# Substitutions in a minibinder against a Lactococcus DUF1642 domain-containing protein

The target is a DUF1642 domain-containing protein from Lactococcus.

Target sequence: MKKFEEEFNYLIELSGKVLTGQIEAEKFETHRAIFLNEYGKKQHPEIPEVPQFVADWLDKKPLYTINSFIPVEIIGWSKKQTGYADLGMNINHLLKLKVNGYTVAKEKRFYLKNKLTGDCLARCLSRASSGLYVEVTEKWLTRKEQTSYQLSFTQQEIDSMETGSYEQIEVEE

Starting binder sequence: SMEEVRIRALNLGEDFTRTVIEMGKIPEIVYEILDESKSKVRNAQSAEEIAMAYFDFYDKVMN

Predicted complex (target, then binder):
Amino acid sequence: MKKFEEEFNYLIELSGKVLTGQIEAEKFETHRAIFLNEYGKKQHPEIPEVPQFVADWLDKKPLYTINSFIPVEIIGWSKKQTGYADLGMNINHLLKLKVNGYTVAKEKRFYLKNKLTGDCLARCLSRASSGLYVEVTEKWLTRKEQTSYQLSFTQQEIDSMETGSYEQIEVEE
Amino acid sequence: SMEEVRIRALNLGEDFTRTVIEMGKIPEIVYEILDESKSKVRNAQSAEEIAMAYFDFYDKVMN
């Protein structure tokens, strides 16, 4: 562990020297690669991971038009990832993703199990007398009913609900 | 020690952020990246996790 700490401290120092222009980024990256090979078992991903909405846009957007009609949410995402203020720098970031490749971030989903009854929350749209509304119910669903009910939820959906009486159970794929 | 690695990662993350902002990056975005990194470093259960958190911070700021 002392060797690990010494080598990591050296890498931190090198990262600062890259920032101030004292060394080339390639030198830092070479040393980091050696460090990760020696100590890393599940390393920093070699291929960037992007959210689904970014992947959908990257897949559909032709490379030769990448500079035009970029949605605000895509530029906003790129700015958050990179910290670049300049539009051209963010466009270059998106270009590199399209050319070099990416993977899609897997959004975790959860079942919501009632702590007292053991029944899982199921949500579907139901039609009241004159319209549609979201119905929330707890029940064991037959196979036939499962196609019309939402049984798993994202963390964002859960955060928008009153779920204190439920246990979250991660969906395995 | 793991605590020495943790403290160094936190301190140098602060210094790195200040320098990057002086070089023209948007402060709000860089501090948001720093705050995420600090959370990961504080909650890390190994020196390896601390190193990965710092590298993630570096990559987000520099690239």

All structures and outcomes here come from computational prediction, and none has been measured.

## Trial 1: E32R

Introduced into the starting binder, E32R is a predicted setback for binding. Binder E32 lies on helix 2 and has no consistent contact with the target, yet reversing its charge leaves the complex without a reliable model. The contacts do not explain this result, and the starting design remains the running best.

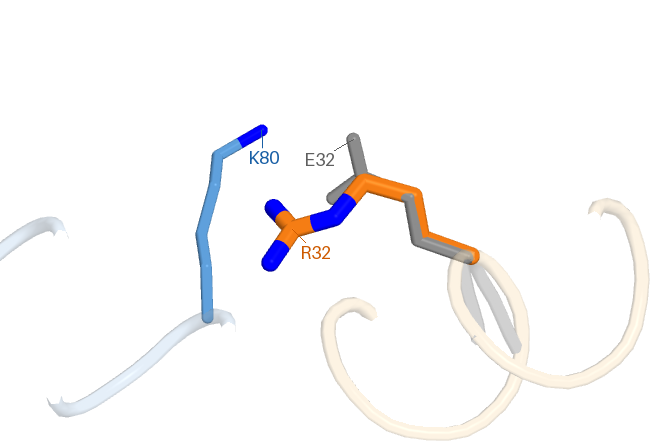
E32R overlaid on the earlier pose near target K80, with the old side chain in gray, the new one in orange and the target residue in blue. Here and below, any dashes link polar atoms that lie close in one sampled model; the text follows the consensus of the predictions, so the two can differ.

## Trial 2: F16I

Modeling suggests that F16I, versus the running best, loosens binding to the target. On binder helix 1, F16 rests against target S15, G16 and L19, whereas the isoleucine variant cannot be placed with confidence. A flat ring probably covers the shallow surface around a glycine better than a shorter, branched side chain does. F16 is retained.

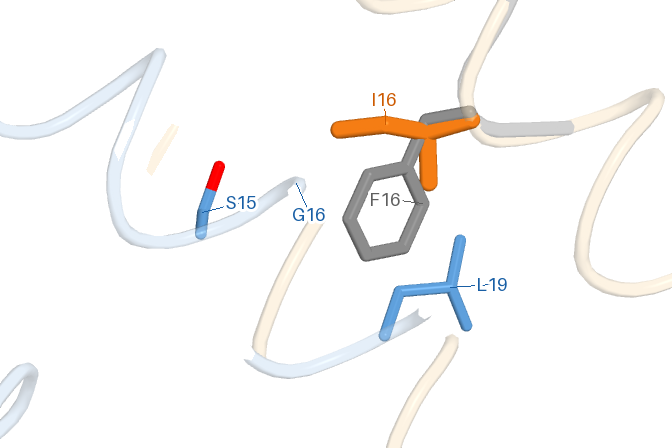
F16I overlaid on the earlier pose, with target S15, G16 and L19.

## Trial 3: I50K

When I50K is put into the binder, predicted affinity for the target falls. I50, on binder helix 3, only grazes target F8, and no dependable binding arrangement emerges with lysine. With so little direct contact to lose, the cost may come from placing a charge beside a nonpolar surface or from disturbing the binder's own packing.

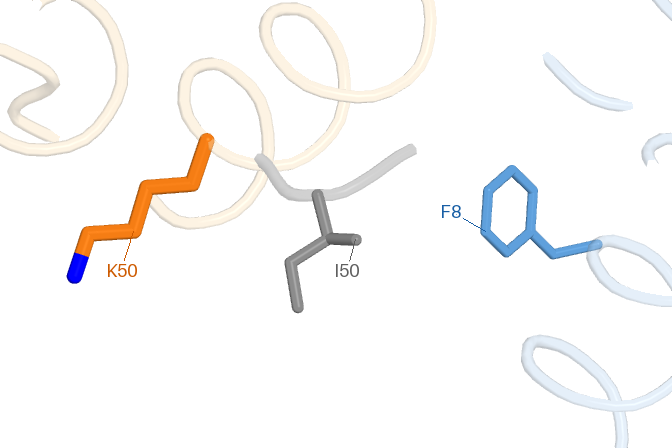
I50K superimposed on the earlier pose, with target F8.

## Trial 4: F55L

Predicted binding with F55L worsens. From binder helix 3, F55 nestles among target F8, L11, R32, F35 and L36, while the position of the leucine variant on the target is uncertain. Leucine is also hydrophobic, which suggests that this largely nonpolar patch needs the reach and broad face of the ring.

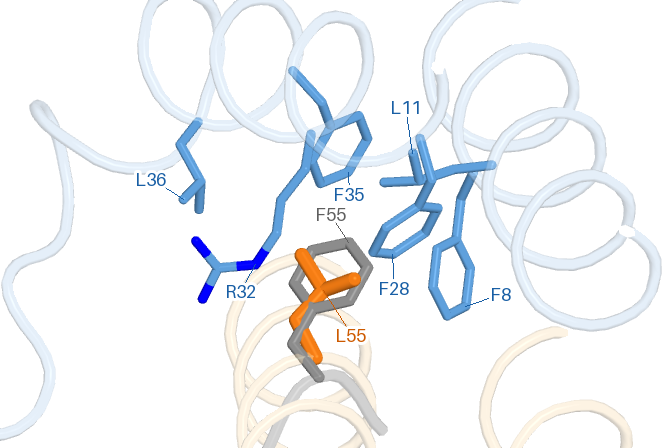
F55L with target F8, L11, F28, R32, F35 and L36.

## Trial 5: R8F

Introduced into binder helix 1, R8F sets back computed binding. Binder R8 lies against target N9 and forms a hydrogen bond with it, but phenylalanine yields no trustworthy complex. The ring cannot supply that bond to the asparagine amide, a plausible reason for the decline.

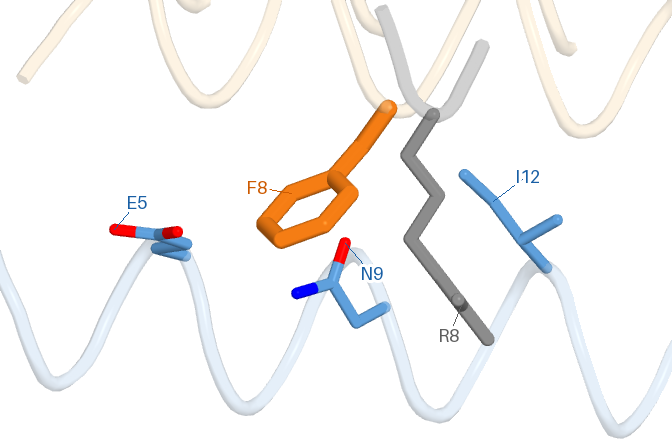
R8F with target E5, N9 and I12.

## Trial 6: I29E

The calculation suggests that I29E weakens binding relative to the running best. I29, on binder helix 2, makes no persistent target contact, and the glutamate variant has no well-defined placement. No lost contact accounts for this, although a charge here might unsettle the packing between the binder's helices.

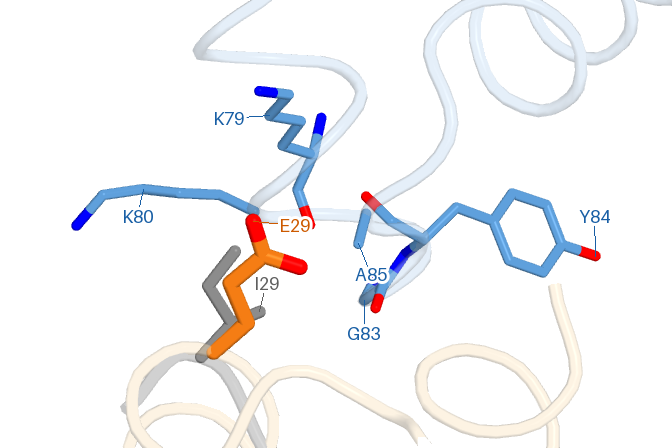
I29E overlaid on the earlier pose, with target K79, K80, G83, Y84 and A85.

## Trial 7: Y54F

With Y54F in the binder, expected affinity drops. Y54, on binder helix 3, presses against target F8 and I12 and hydrogen-bonds to target S15. Phenylalanine keeps the ring and lacks only the hydroxyl, yet the complex is no longer modeled with confidence. The bond to S15 therefore seems to help fix the ring in place.

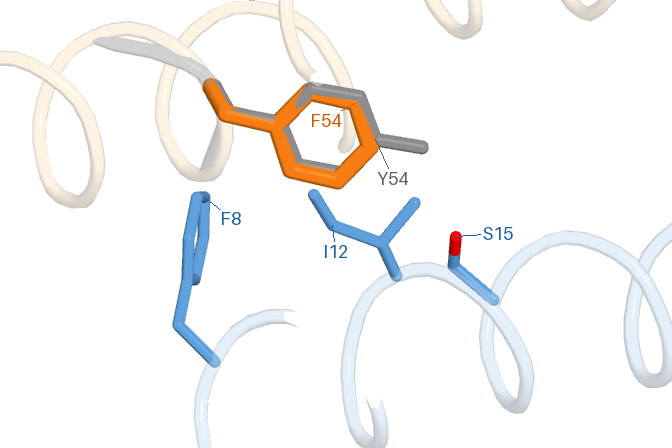
Y54F superimposed on the earlier pose, with target F8, I12 and S15.

## Trial 8: I29H

Modeled binding with I29H worsens. Binder I29 has no lasting target contact to give up, and the histidine variant's placement is too uncertain to interpret. Histidine and glutamate differ in shape and charge but are both more polar than isoleucine, so their shared outcome may reflect a need for a nonpolar residue in the binder's fold.

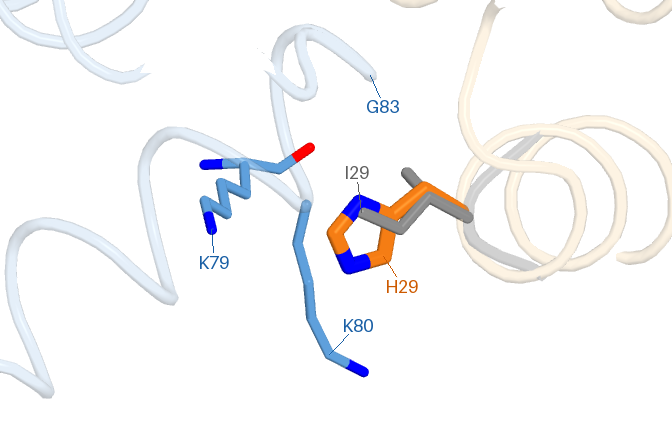
I29H overlaid on the earlier pose, with target K79, K80 and G83.

## Trial 9: I50V

Introduced into this binder, I50V is a neutral change for predicted binding. The binder shifts on the target, but valine brushes target F8 just as isoleucine does. Read alongside I50K, this suggests that nonpolar character matters more here than exact size. The substitution is not carried forward.

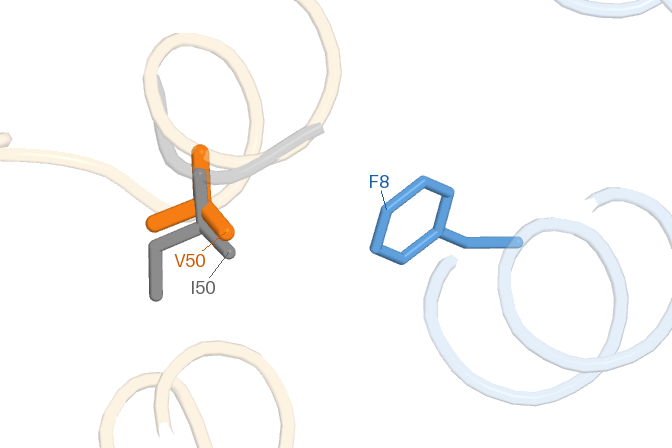
I50V with target F8.

## Trial 10: M52Q

The modeled complex suggests that M52Q leaves binding about level with the running best. M52, on binder helix 3, leans on target L36, whereas glutamine only skims that residue in a shifted pose. Tolerance of a polar side chain implies that this hydrophobic contact contributes little. The starting design stays in place.

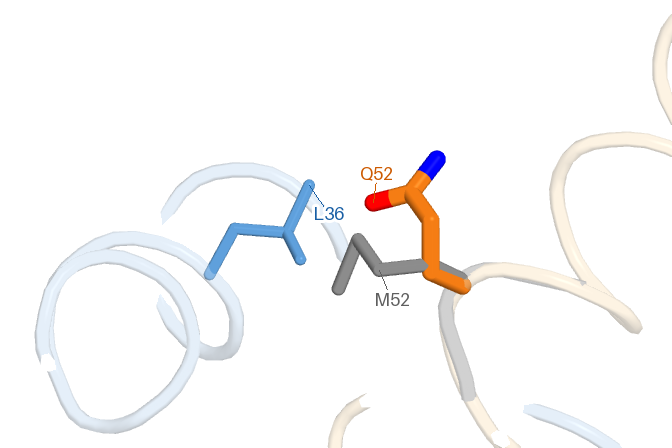
M52Q with target L36, the old binder overlaid on the new pose.

## Trial 11: N63H

When N63H is put into the binder, predicted affinity holds. This is the binder's last residue, in the loop beyond helix 3, and neither asparagine nor histidine keeps contact with the target. The result is consistent with a chain end outside the interface, and N63 is kept.

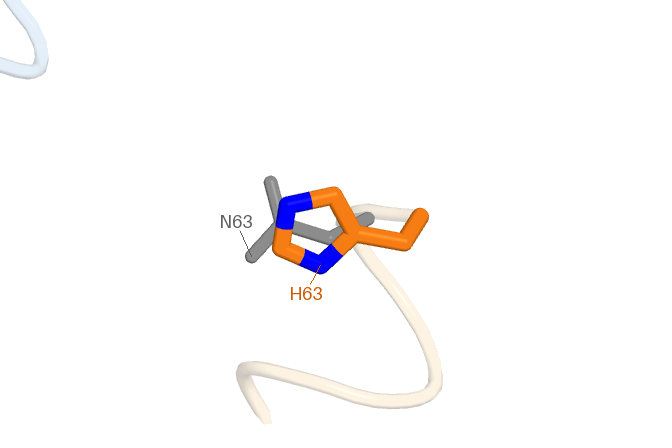
N63H, with the old binder overlaid on the new pose and no target residue near enough to draw.

## Trial 12: E48F

Predicted binding with E48F improves. On binder helix 3, E48 touches only target F4. The pose shifts with phenylalanine, which keeps that contact and also reaches target F35, L36, Y39, G40 and Q43. This patch is rich in aromatic and nonpolar groups, so it probably suits a ring better than a carboxylate, which is costly to remove from water. E48F is carried forward in the new running best.

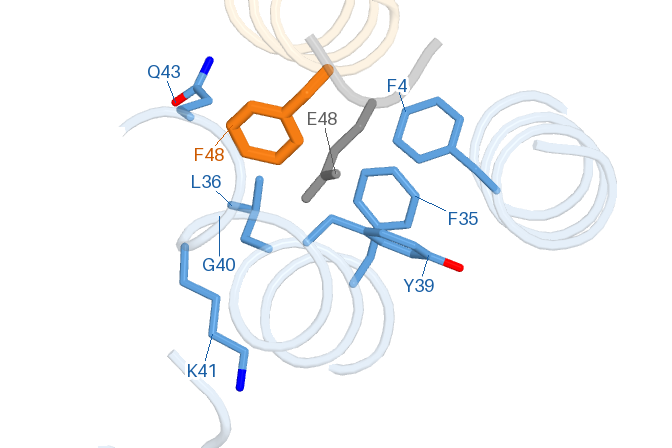
E48F with target F4, F35, L36, Y39, G40, K41 and Q43.

## Trial 13: M62R

Introduced into the E48F binder, M62R is neutral for computed binding. Both side chains meet target L19 from the end of binder helix 3, arginine presumably through its aliphatic stem.

As the pose shifts, binder F16 trades target S15 for I12, binder M23 gains target T20, and binder Y54 settles against target S15. Meanwhile, binder T19 loses target L19 and binder F55 loses target L36. These changes may offset one another, and M62R is not adopted.

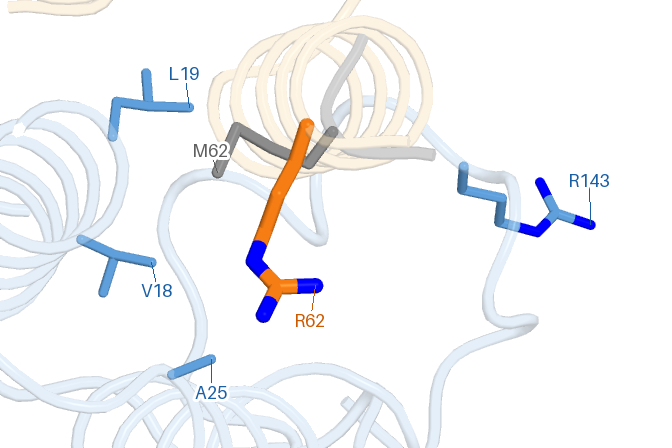
M62R with target V18, L19, A25 and R143.

## Trial 14: A51V

The modeled complex suggests that A51V, versus the running best, loosens binding. A51, on binder helix 3, fits against target F8 and F35. Valine keeps both and adds target F4, but binder F55 loses its contact with target F8. The branched side chain may act as a wedge in a tight space, gaining contact at a neighbor's expense. Alanine is retained.

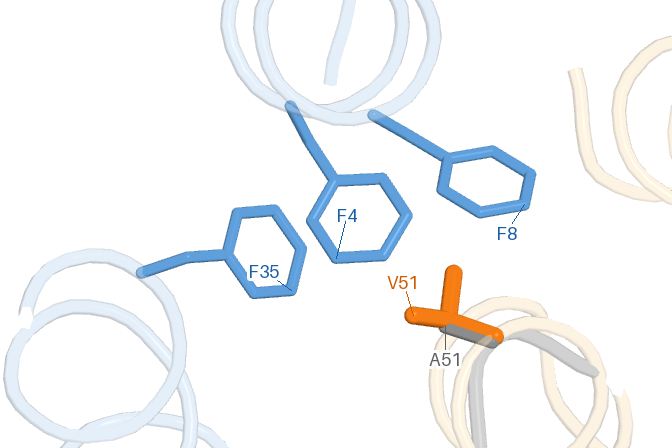
A51V with target F4, F8 and F35, the old binder overlaid on the new pose.

## Trial 15: V20A

When V20A is put into the binder, predicted affinity rises. Valine and alanine both contact target L19 from binder helix 1, and binder M23 loses its contact with that leucine, so the contacts alone do not explain the gain. Alanine favors helices more than valine does and may also relieve crowding. V20A joins E48F in the running best.

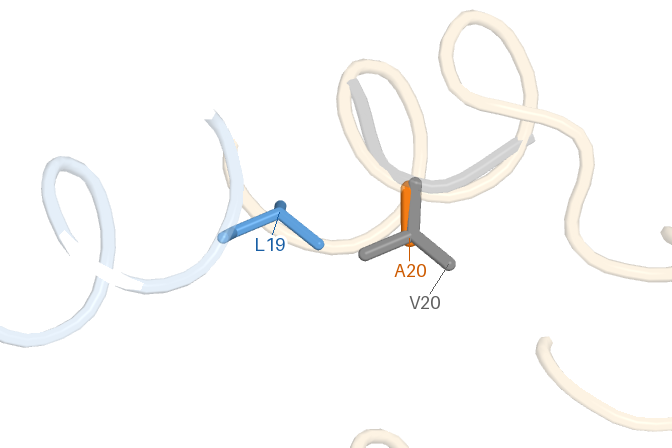
V20A with target L19, the old binder overlaid on the new pose.

## Trial 16: E32R

Predicted binding with E32R holds in the binder carrying E48F and V20A. Neither glutamate nor arginine at this helix 2 position engages the target consistently. The same substitution is a setback in the starting design, so its effect appears to depend on the background, perhaps because a better-fitting interface tolerates changes elsewhere. It is not carried forward.

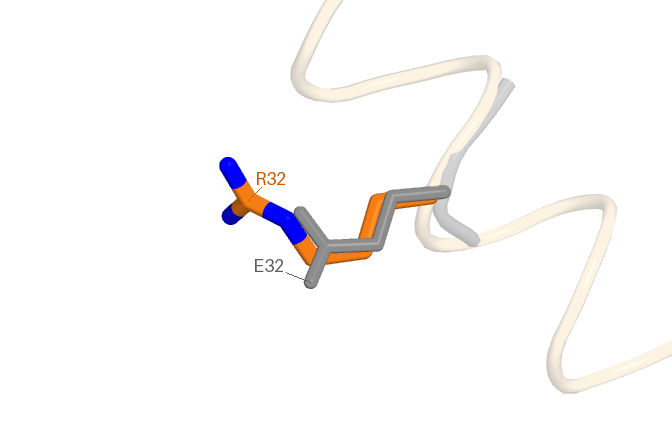
E32R, with no target residue near enough to draw.

## Trial 17: L12A

Introduced into the running best, L12A is a predicted improvement for binding. Alanine on binder helix 1 preserves the leucine's contact with target I12. In addition, binder R8 now reaches target I12, and binder A9 meets target F8. Removing bulk probably lets the neighboring residues sit closer to the target helix. L12A is carried forward.

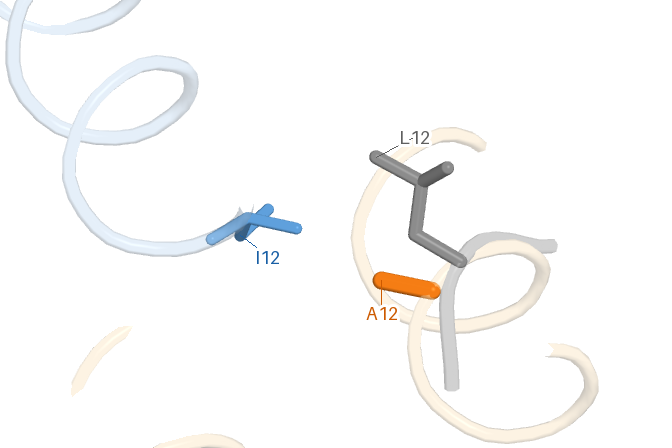
L12A with target I12.

## The design with L12A, V20A and E48F

The best design overall combines L12A, V20A and E48F. It ranks far above the start in predicted binding, and its interface is modeled with confidence.

Final binder sequence: SMEEVRIRALNAGEDFTRTAIEMGKIPEIVYEILDESKSKVRNAQSAFEIAMAYFDFYDKVMN

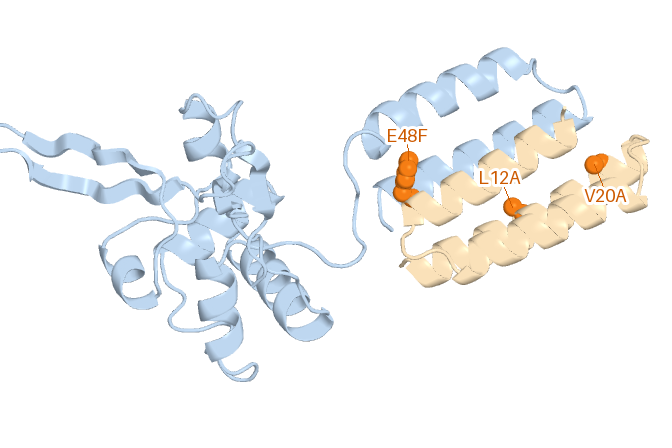
The whole final complex, with the target in pale blue, the binder in pale orange and the side chains changed by L12A, V20A and E48F as orange spheres.

## What the target wants from a binder

The predictions favor a binder that lays helices 1 and 3 across a helical, largely nonpolar target surface, with aromatic side chains carrying the interface. Binder F48 covers target F4, F35, L36, Y39 and G40, while binder F55 sits among target F8, L11, F28, R32, F35 and L36. Binder F16 spans target S15, G16 and L19, and binder position 54 favors tyrosine, whose hydroxyl can bond to target S15. At binder position 8, arginine, which bonds to target N9, is preferred to phenylalanine. Binder Y58 against target S15 and F28, and the salt bridge from binder D59 to target R32, are also present but untested.

Between the rings, the predictions favor small side chains: alanine at binder position 12 opposite target I12, at 20 opposite target L19, and at 51 opposite target F8 and F35. Binder position 50 accepts isoleucine or valine, and positions 52, 62 and 63 tolerate the polar replacements tried.

The binder changes to avoid, on these predictions, are swapping the rings at 16 or 55 for smaller aliphatic groups, removing the hydrogen-bonding groups at 8 or 54, adding bulk at 12, 20 or 51, and placing polar or charged residues at 29 or 50, even though these last positions make little or no contact with the target.